The binder covers a patch of the archaeal ribonuclease VapC formed by parts of two helices and their neighbouring loops, where nonpolar side chains lie among charged ones.

Target sequence: MKKLIDTSALVENLRRGVLEEGALSVITLIEVLRGVSEGKRESVKSLLEESYAILGIDNRVVLAYCELYSELRKRGELVPDADLLVAATALAHGLTLVTKDRHFERLEKYGLKLELRS

Starting binder, a minibinder of 64 residues: SELTDEELVANMRALIPKQFEVSRLMAAGDGGSQAELARRLRSLFDSFRKNLSAFFGVPFEPDE

Every structure and outcome here comes from computed models of the complex, and nothing is measured. Each mutant carries one or more swaps in the binder and is compared with the template, the best design up to that point.

## Mutant 1

Is the mutant with V9N, M12Y and F60I worse at binding the target than the template?

Prediction: Yes, it is far worse. In the template, Val9 and Met12 of helix 1 face target Leu47, with Met12 making the closer contact, while loop residue Phe60 grazes target Val11 and Arg15. The mutant cannot be placed reliably on the target, and no single swap can be blamed.

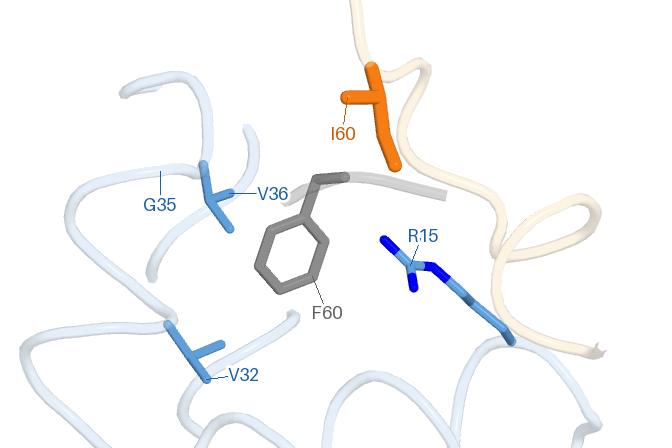
F60I laid onto the template's pose near target Arg15, Val32 and Val36, with the old side chain gray, the new one orange and target residues blue. Here and below, any dashes link polar atoms that lie close in one sampled model; a bond that most other predictions lack is treated as absent in the text.

## Mutant 2

Does F45N reduce how well the binder holds onto the target?

Prediction: No, the modelled hold becomes much firmer. Phe45 in helix 2 lies against target Gly17 and Val18, and the smaller Asn keeps the Gly17 contact. Elsewhere, binder Phe20 gains target Tyr52 and binder Phe48 gains target Leu14, while binder Gln19 loses its hydrogen bond to target Leu19 and binder Phe56 leaves target Val44. Removing the ring may let the helices settle better. This mutant becomes the template.

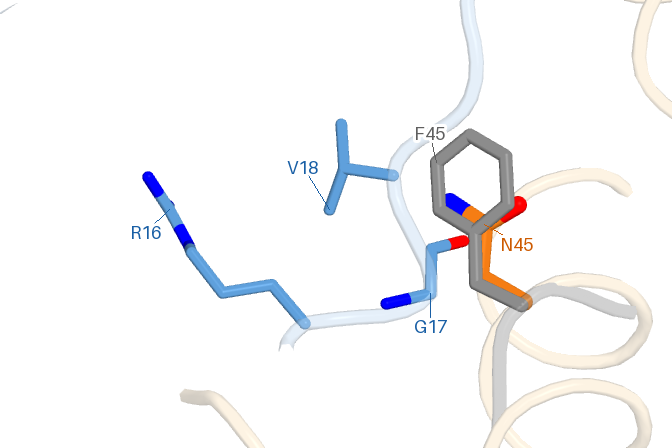
F45N beside target Arg16, Gly17 and Val18.

## Mutant 3

How would you characterise the binding outcome of V9I?

Prediction: Essentially unchanged binding. Val9 in helix 1 only brushes target Ser43 and Leu47. Ile, one carbon larger, rests against Ser43, but that contact brings no clear benefit and the template stays.

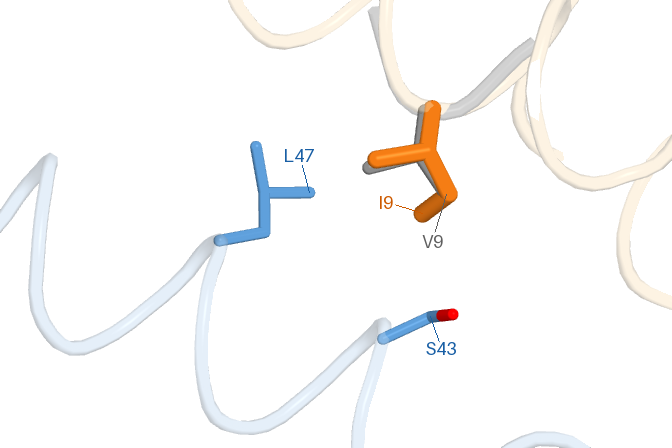
V9I beside target Ser43 and Leu47.

## Mutant 4

Can you tell whether D63E compromises binding?

Prediction: No, binding is expected to stay about the same. Position 63 lies in the binder's tail, where neither Asp nor the longer Glu makes lasting contact with the target. The swap is not kept.

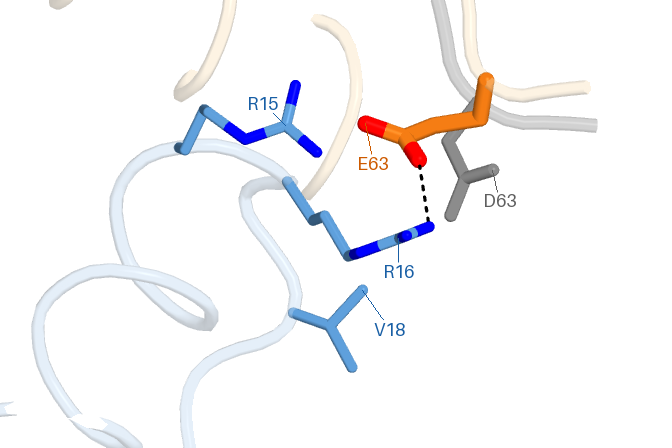
D63E with target Arg15, Arg16 and Val18.

## Mutant 5

Briefly, what does F55I do to binding?

Prediction: It impairs it severely. Phe55 in helix 2 nestles against target Lys40, Ser43 and Val44, and its backbone forms a hydrogen bond with Lys40. With Ile, no dependable bound arrangement emerges. A shorter, branched side chain probably cannot cover the surface that the flat ring does.

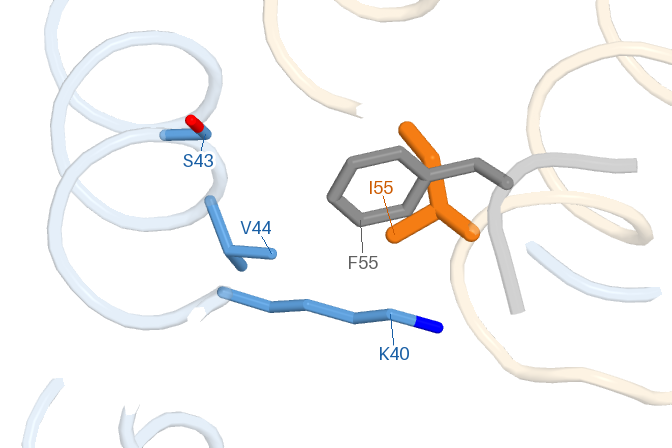
F55I among target Lys40, Ser43 and Val44.

## Mutant 6

Is the D5W mutant worse at binding the target than the template?

Prediction: Yes, it is much worse. Asp5 in helix 1 forms a salt bridge with target Lys40. Trp removes the negative charge and adds a bulky ring. Either change could be responsible, since the mutant's position on the target is uncertain.

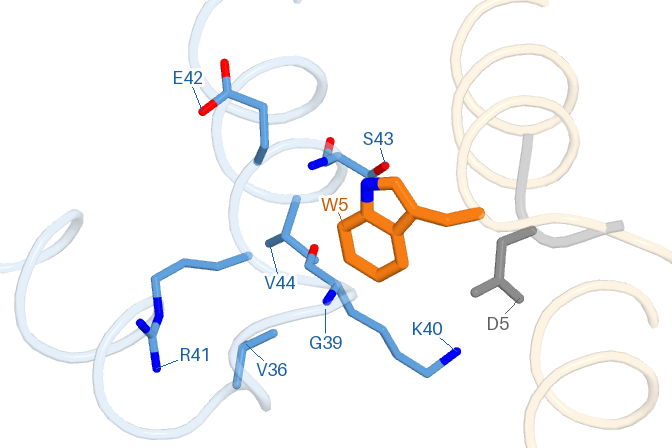
D5W laid onto the template's pose near target Val36, Lys40, Ser43 and Val44.

## Mutant 7

Does F20E loosen the binder's hold on the target?

Prediction: Yes, the computed hold is greatly reduced. Phe20 in helix 1 spreads across target Leu19, Glu20, Glu21 and Tyr52, whereas the mutant has no trustworthy fit. The swap likely sacrifices this broad packing, and it may also bring a negative charge too near the target's glutamates.

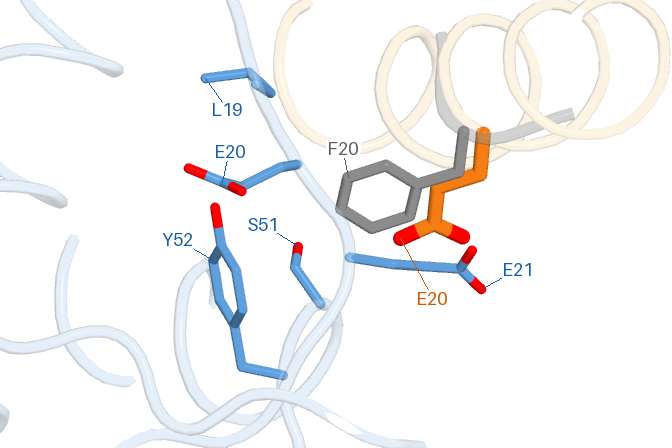
F20E laid onto the template's pose near target Leu19, Glu20, Glu21 and Tyr52.

## Mutant 8

What is the binding outcome of F56L?

Prediction: Improved binding. Phe56 in helix 2 contacts target Val36 and Lys40, and Leu retains only Val36. Binder Arg49 gains target Arg15, binder Phe20 trades target Tyr52 for Ser51, and binder Ile16 loses target Leu47 and Ser51. A smaller nonpolar group may ease the fit, though these contacts do not clearly explain the gain. The template now carries F45N and F56L.

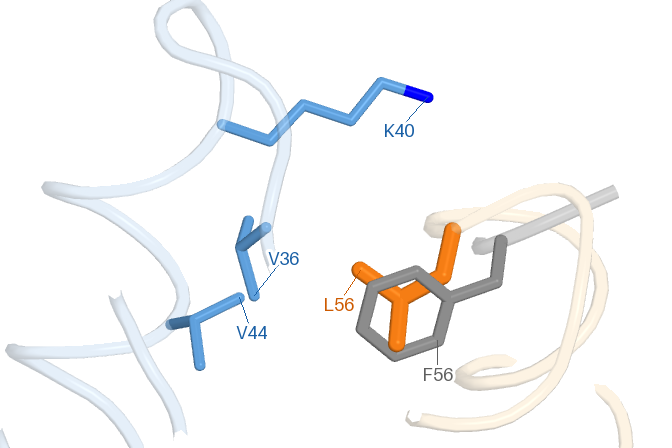
F56L beside target Val36, Lys40 and Val44.

## Mutant 9

Does V9S compromise binding?

Prediction: Yes, modelled binding is compromised. The light contact of Val9 with target Ser43 and Leu47 disappears with Ser, and binder Arg13, a turn along helix 1, loses its hydrogen bond to target Ser46. Since Ile is tolerated here, some nonpolar bulk may help seat the helix.

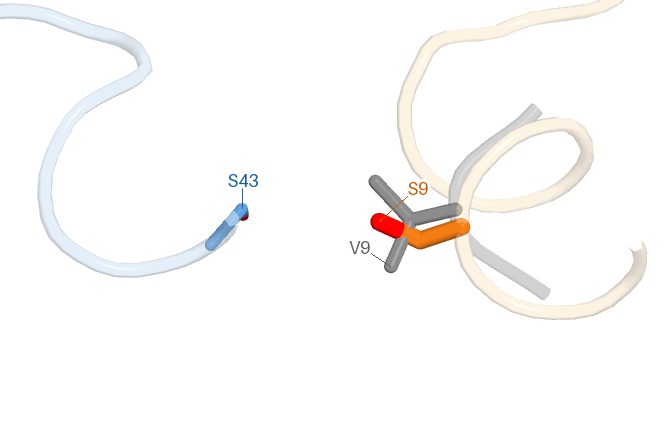
V9S near target Ser43.

## Mutant 10

In brief, how does E61D affect binding?

Prediction: It has no appreciable effect. In the current template, Glu61 in the tail has no persistent partner on the target. The shorter Asp forms a salt bridge with target Arg15, but a charge pair on a potentially mobile loop may be worth little. The template keeps Glu61.

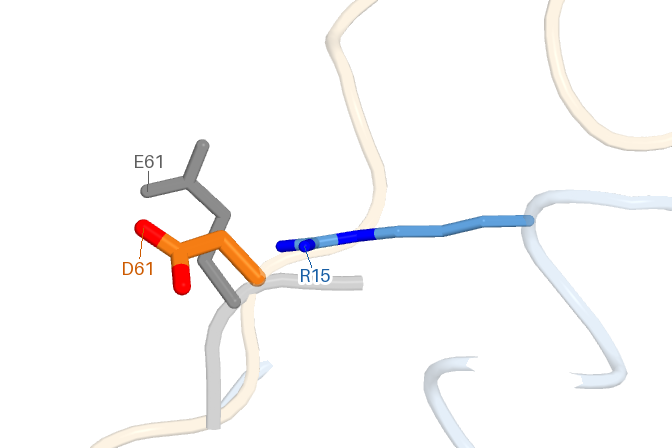
E61D beside target Arg15.

## Mutant 11

Does the F55M mutant bind the target less well than the template?

Prediction: Yes, far less well. Met preserves the backbone hydrogen bond to target Lys40 and the contact with Ser43, but loses the ring's packing against Lys40 and Val44. Binder Arg24 also stops packing against target Glu21. Together with F55I, this suggests that being nonpolar is not enough at this helix 2 position and that the ring's shape matters.

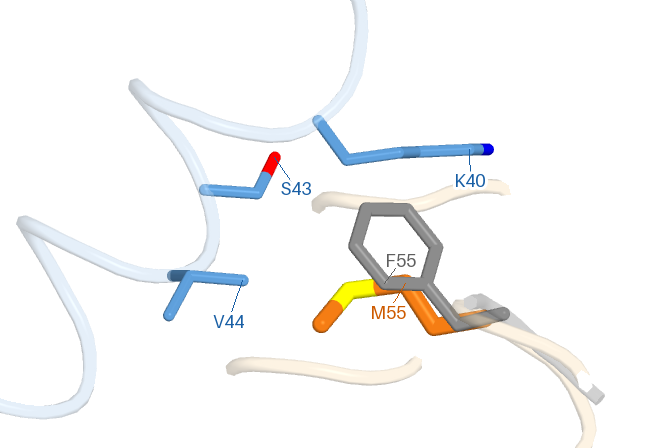
F55M among target Lys40, Ser43 and Val44.

## Mutant 12

Do E2P, D30E and F60L together reduce the binder's hold on the target?

Prediction: No, the hold is expected to become firmer. All three swaps lie in loops, and positions 2 and 30 make no sustained target contact before or after. Phe60 leans on target Leu14, whereas Leu60 leans on target Arg15, and binder Arg24 loses its packing against target Glu21. No swap can be credited alone, and all three pass into the new template.

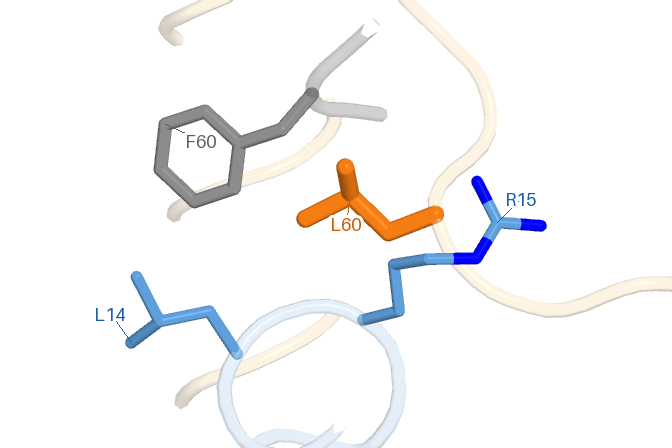
F60L near target Leu14 and Arg15, with the old binder laid onto the new pose.

## Mutant 13

How would you describe binding after E64Q?

Prediction: Practically unchanged. The swap neutralises the side chain of the binder's terminal residue, which has no stable target contact as either Glu or Gln. The template stays.

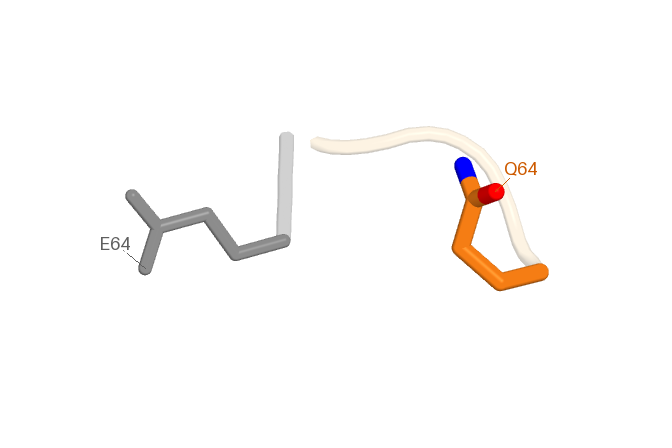
E64Q, with the old binder laid onto the new pose and no target residue close enough to draw.

## Mutant 14

Do R13K, F20A and F55V compromise binding?

Prediction: Yes, severely. Arg13 in helix 1 forms a hydrogen bond with target Ser46 and a salt bridge with Glu50. Binder Phe20 covers target Leu19, Glu20, Glu21 and Ser51, and binder Phe55 covers target Lys40 and Ser43. The mutant yields no convincing complex. Losing both rings is a plausible cause, given the single swaps at those positions, so the effect of Lys13 remains unknown.

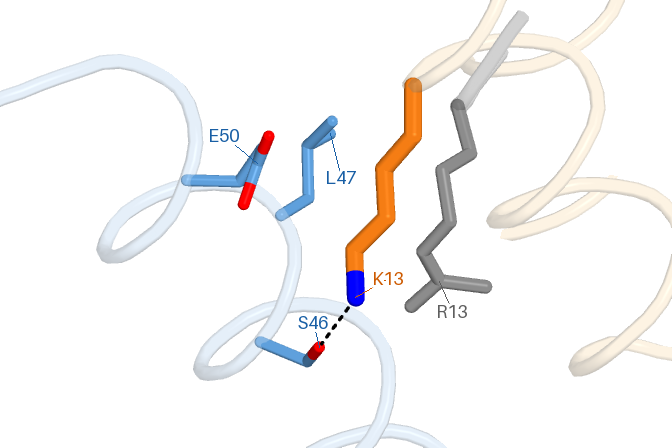
R13K near target Ser46, Leu47 and Glu50.

## Mutant 15

Briefly, what do R13S, I16Q and R49L do to binding?

Prediction: They impair it greatly. In helix 1, Arg13 pairs with target Glu50 and Ile16 sits against target Leu19, while Arg49 in helix 2 lies along target Arg15 and Arg16. The swaps remove two positive charges and make a nonpolar contact residue polar. The mutant's placement is unreliable, and the three effects cannot be separated.

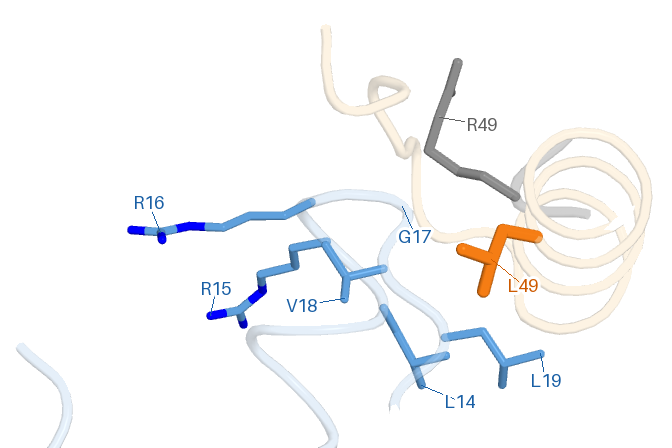
R49L near the target stretch from Leu14 to Leu19.

## Mutant 16

Is the mutant with L8S, S43A and E61D worse at binding than the template?

Prediction: No, it is roughly equivalent. Binder positions 8 in helix 1 and 43 in helix 2 have no regular target contact in either design. Glu61 skims target Arg15 and Arg16, while Asp61 makes a backbone hydrogen bond to Arg15. Again a new contact from this tail position comes without clear gain, and none of the swaps is kept.

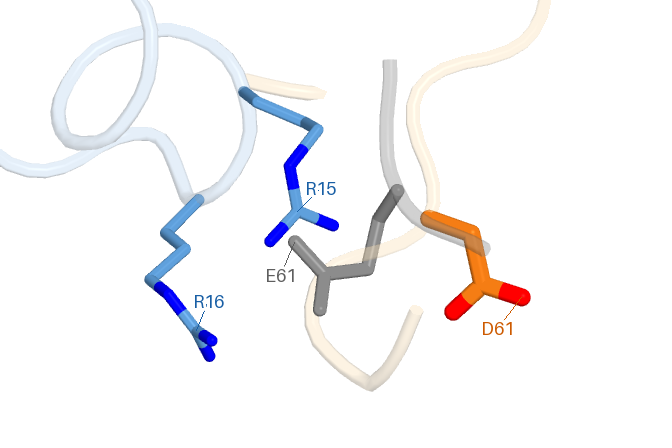
E61D beside target Arg15 and Arg16.

## Mutant 17

Does N45Q weaken the binder's hold on the target?

Prediction: No, the modelled hold is about the same. In this background, both Asn and Gln at helix 2 position 45 touch target Gly17 and Val18, so either amide seems to fit. Binder Gln19 regains its hydrogen bond to the backbone of target Leu19, without evident benefit. Asn45 stays.

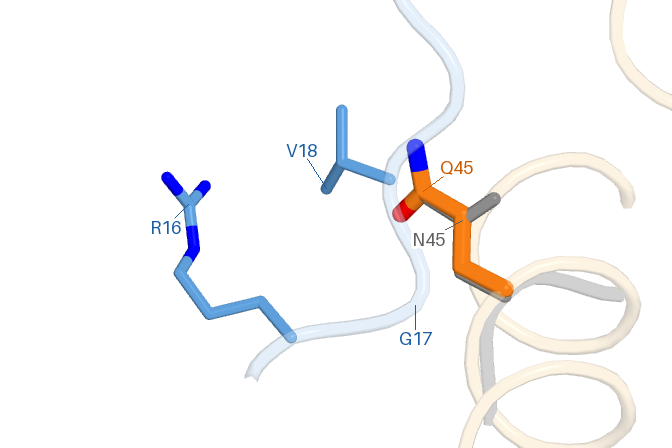
N45Q beside target Arg16, Gly17 and Val18.

## Mutant 18

How would you characterise binding with V9L, I16S and F55P?

Prediction: Heavily impaired. In the template, Val9 lightly meets target Ser43 and Leu47, Ile16 contacts target Leu19, and Phe55 engages target Lys40 and Ser43. No credible pose is found for the mutant. Pro removes the ring and may distort helix 2, and Ser offers little nonpolar surface, but each swap's share is unknown.

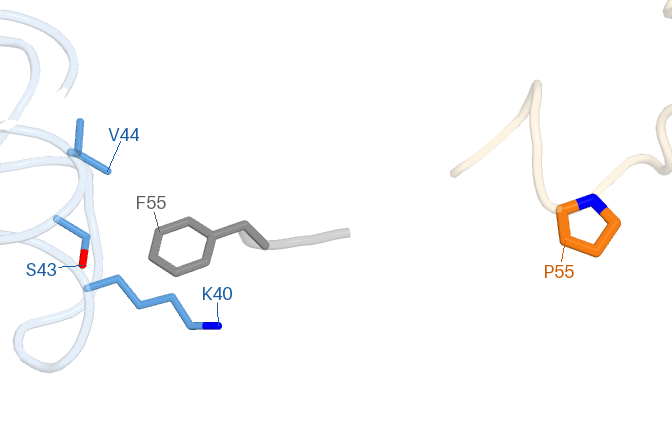
F55P laid onto the template's pose near target Lys40, Ser43 and Val44.

## Mutant 19

Would M12R compromise binding?

Prediction: Yes, computed binding is weaker. Met12 in helix 1 presses against target Leu47, whereas Arg forms a hydrogen bond with target Ser43. Binder Phe48 picks up Leu47, but binder Arg13 loses its hydrogen bond to target Ser46 and its packing against Glu50, and binder Arg24 loses its salt bridge to target Glu21. A charge at this nonpolar contact seems to unsettle the helix, and Met12 stays.

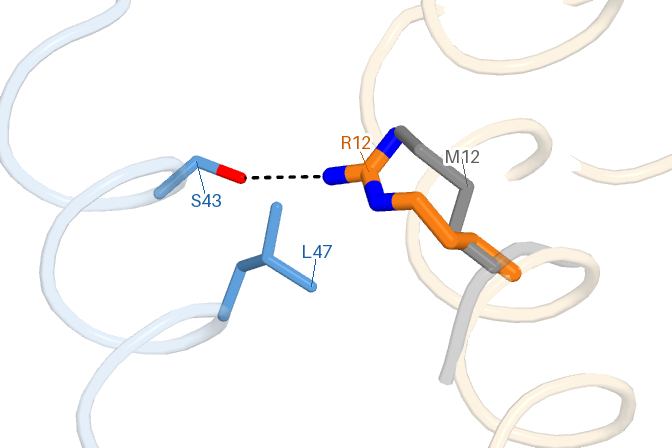
M12R near target Ser43 and Leu47.

## The best design

The best design overall is mutant 12, which carries E2P, D30E, F45N, F56L and F60L. It is predicted to bind far better than the starting binder, and its interface is modelled with confidence.

Its sequence: SPLTDEELVANMRALIPKQFEVSRLMAAGEGGSQAELARRLRSLNDSFRKNLSAFLGVPLEPDE

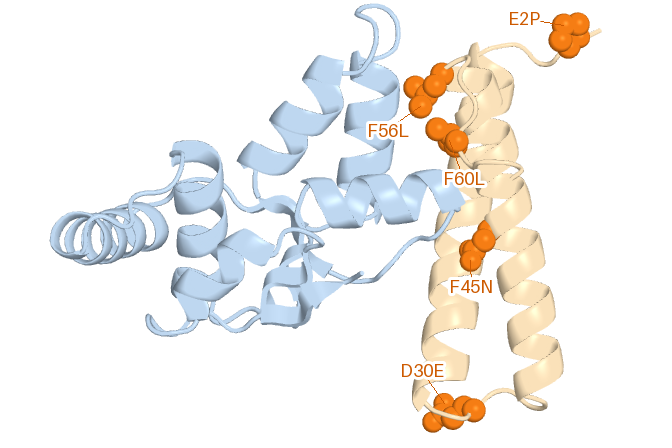
The whole final complex, with the target pale blue, the binder pale orange and the side chains that differ from the start as orange spheres.

## What this target wants from a binder

The predictions favor an aromatic ring on each binder helix: Phe20 over target Leu19, Glu20, Glu21 and Ser51, and Phe55 against target Lys40 and Ser43. Along helix 1, they also favor acidic Asp5 opposite target Lys40, Val or Ile at position 9, and nonpolar Met12 on target Leu47. In helix 2, a ring is not always preferred: position 45 does best with Asn or Gln beside target Gly17, and Leu does better than Phe at position 56.

Binder Arg13, Ile16 and Arg49 contact target Glu50, Leu19 and Arg16 respectively and look worth keeping, although they are changed only in combinations. The same caution applies to binder Pro2, Glu30 and Leu60, which help as a group. Binder Gln19, Arg24, Phe48 and Leu52 complete the modelled interface but are never varied. Conservative swaps at tail positions 61, 63 and 64 make little difference.

The predictions argue against replacing the ring at binder position 55 with an aliphatic side chain, putting an acid at 20, trading the charge at 5 for bulk, or placing polar or charged side chains at 9 and 12.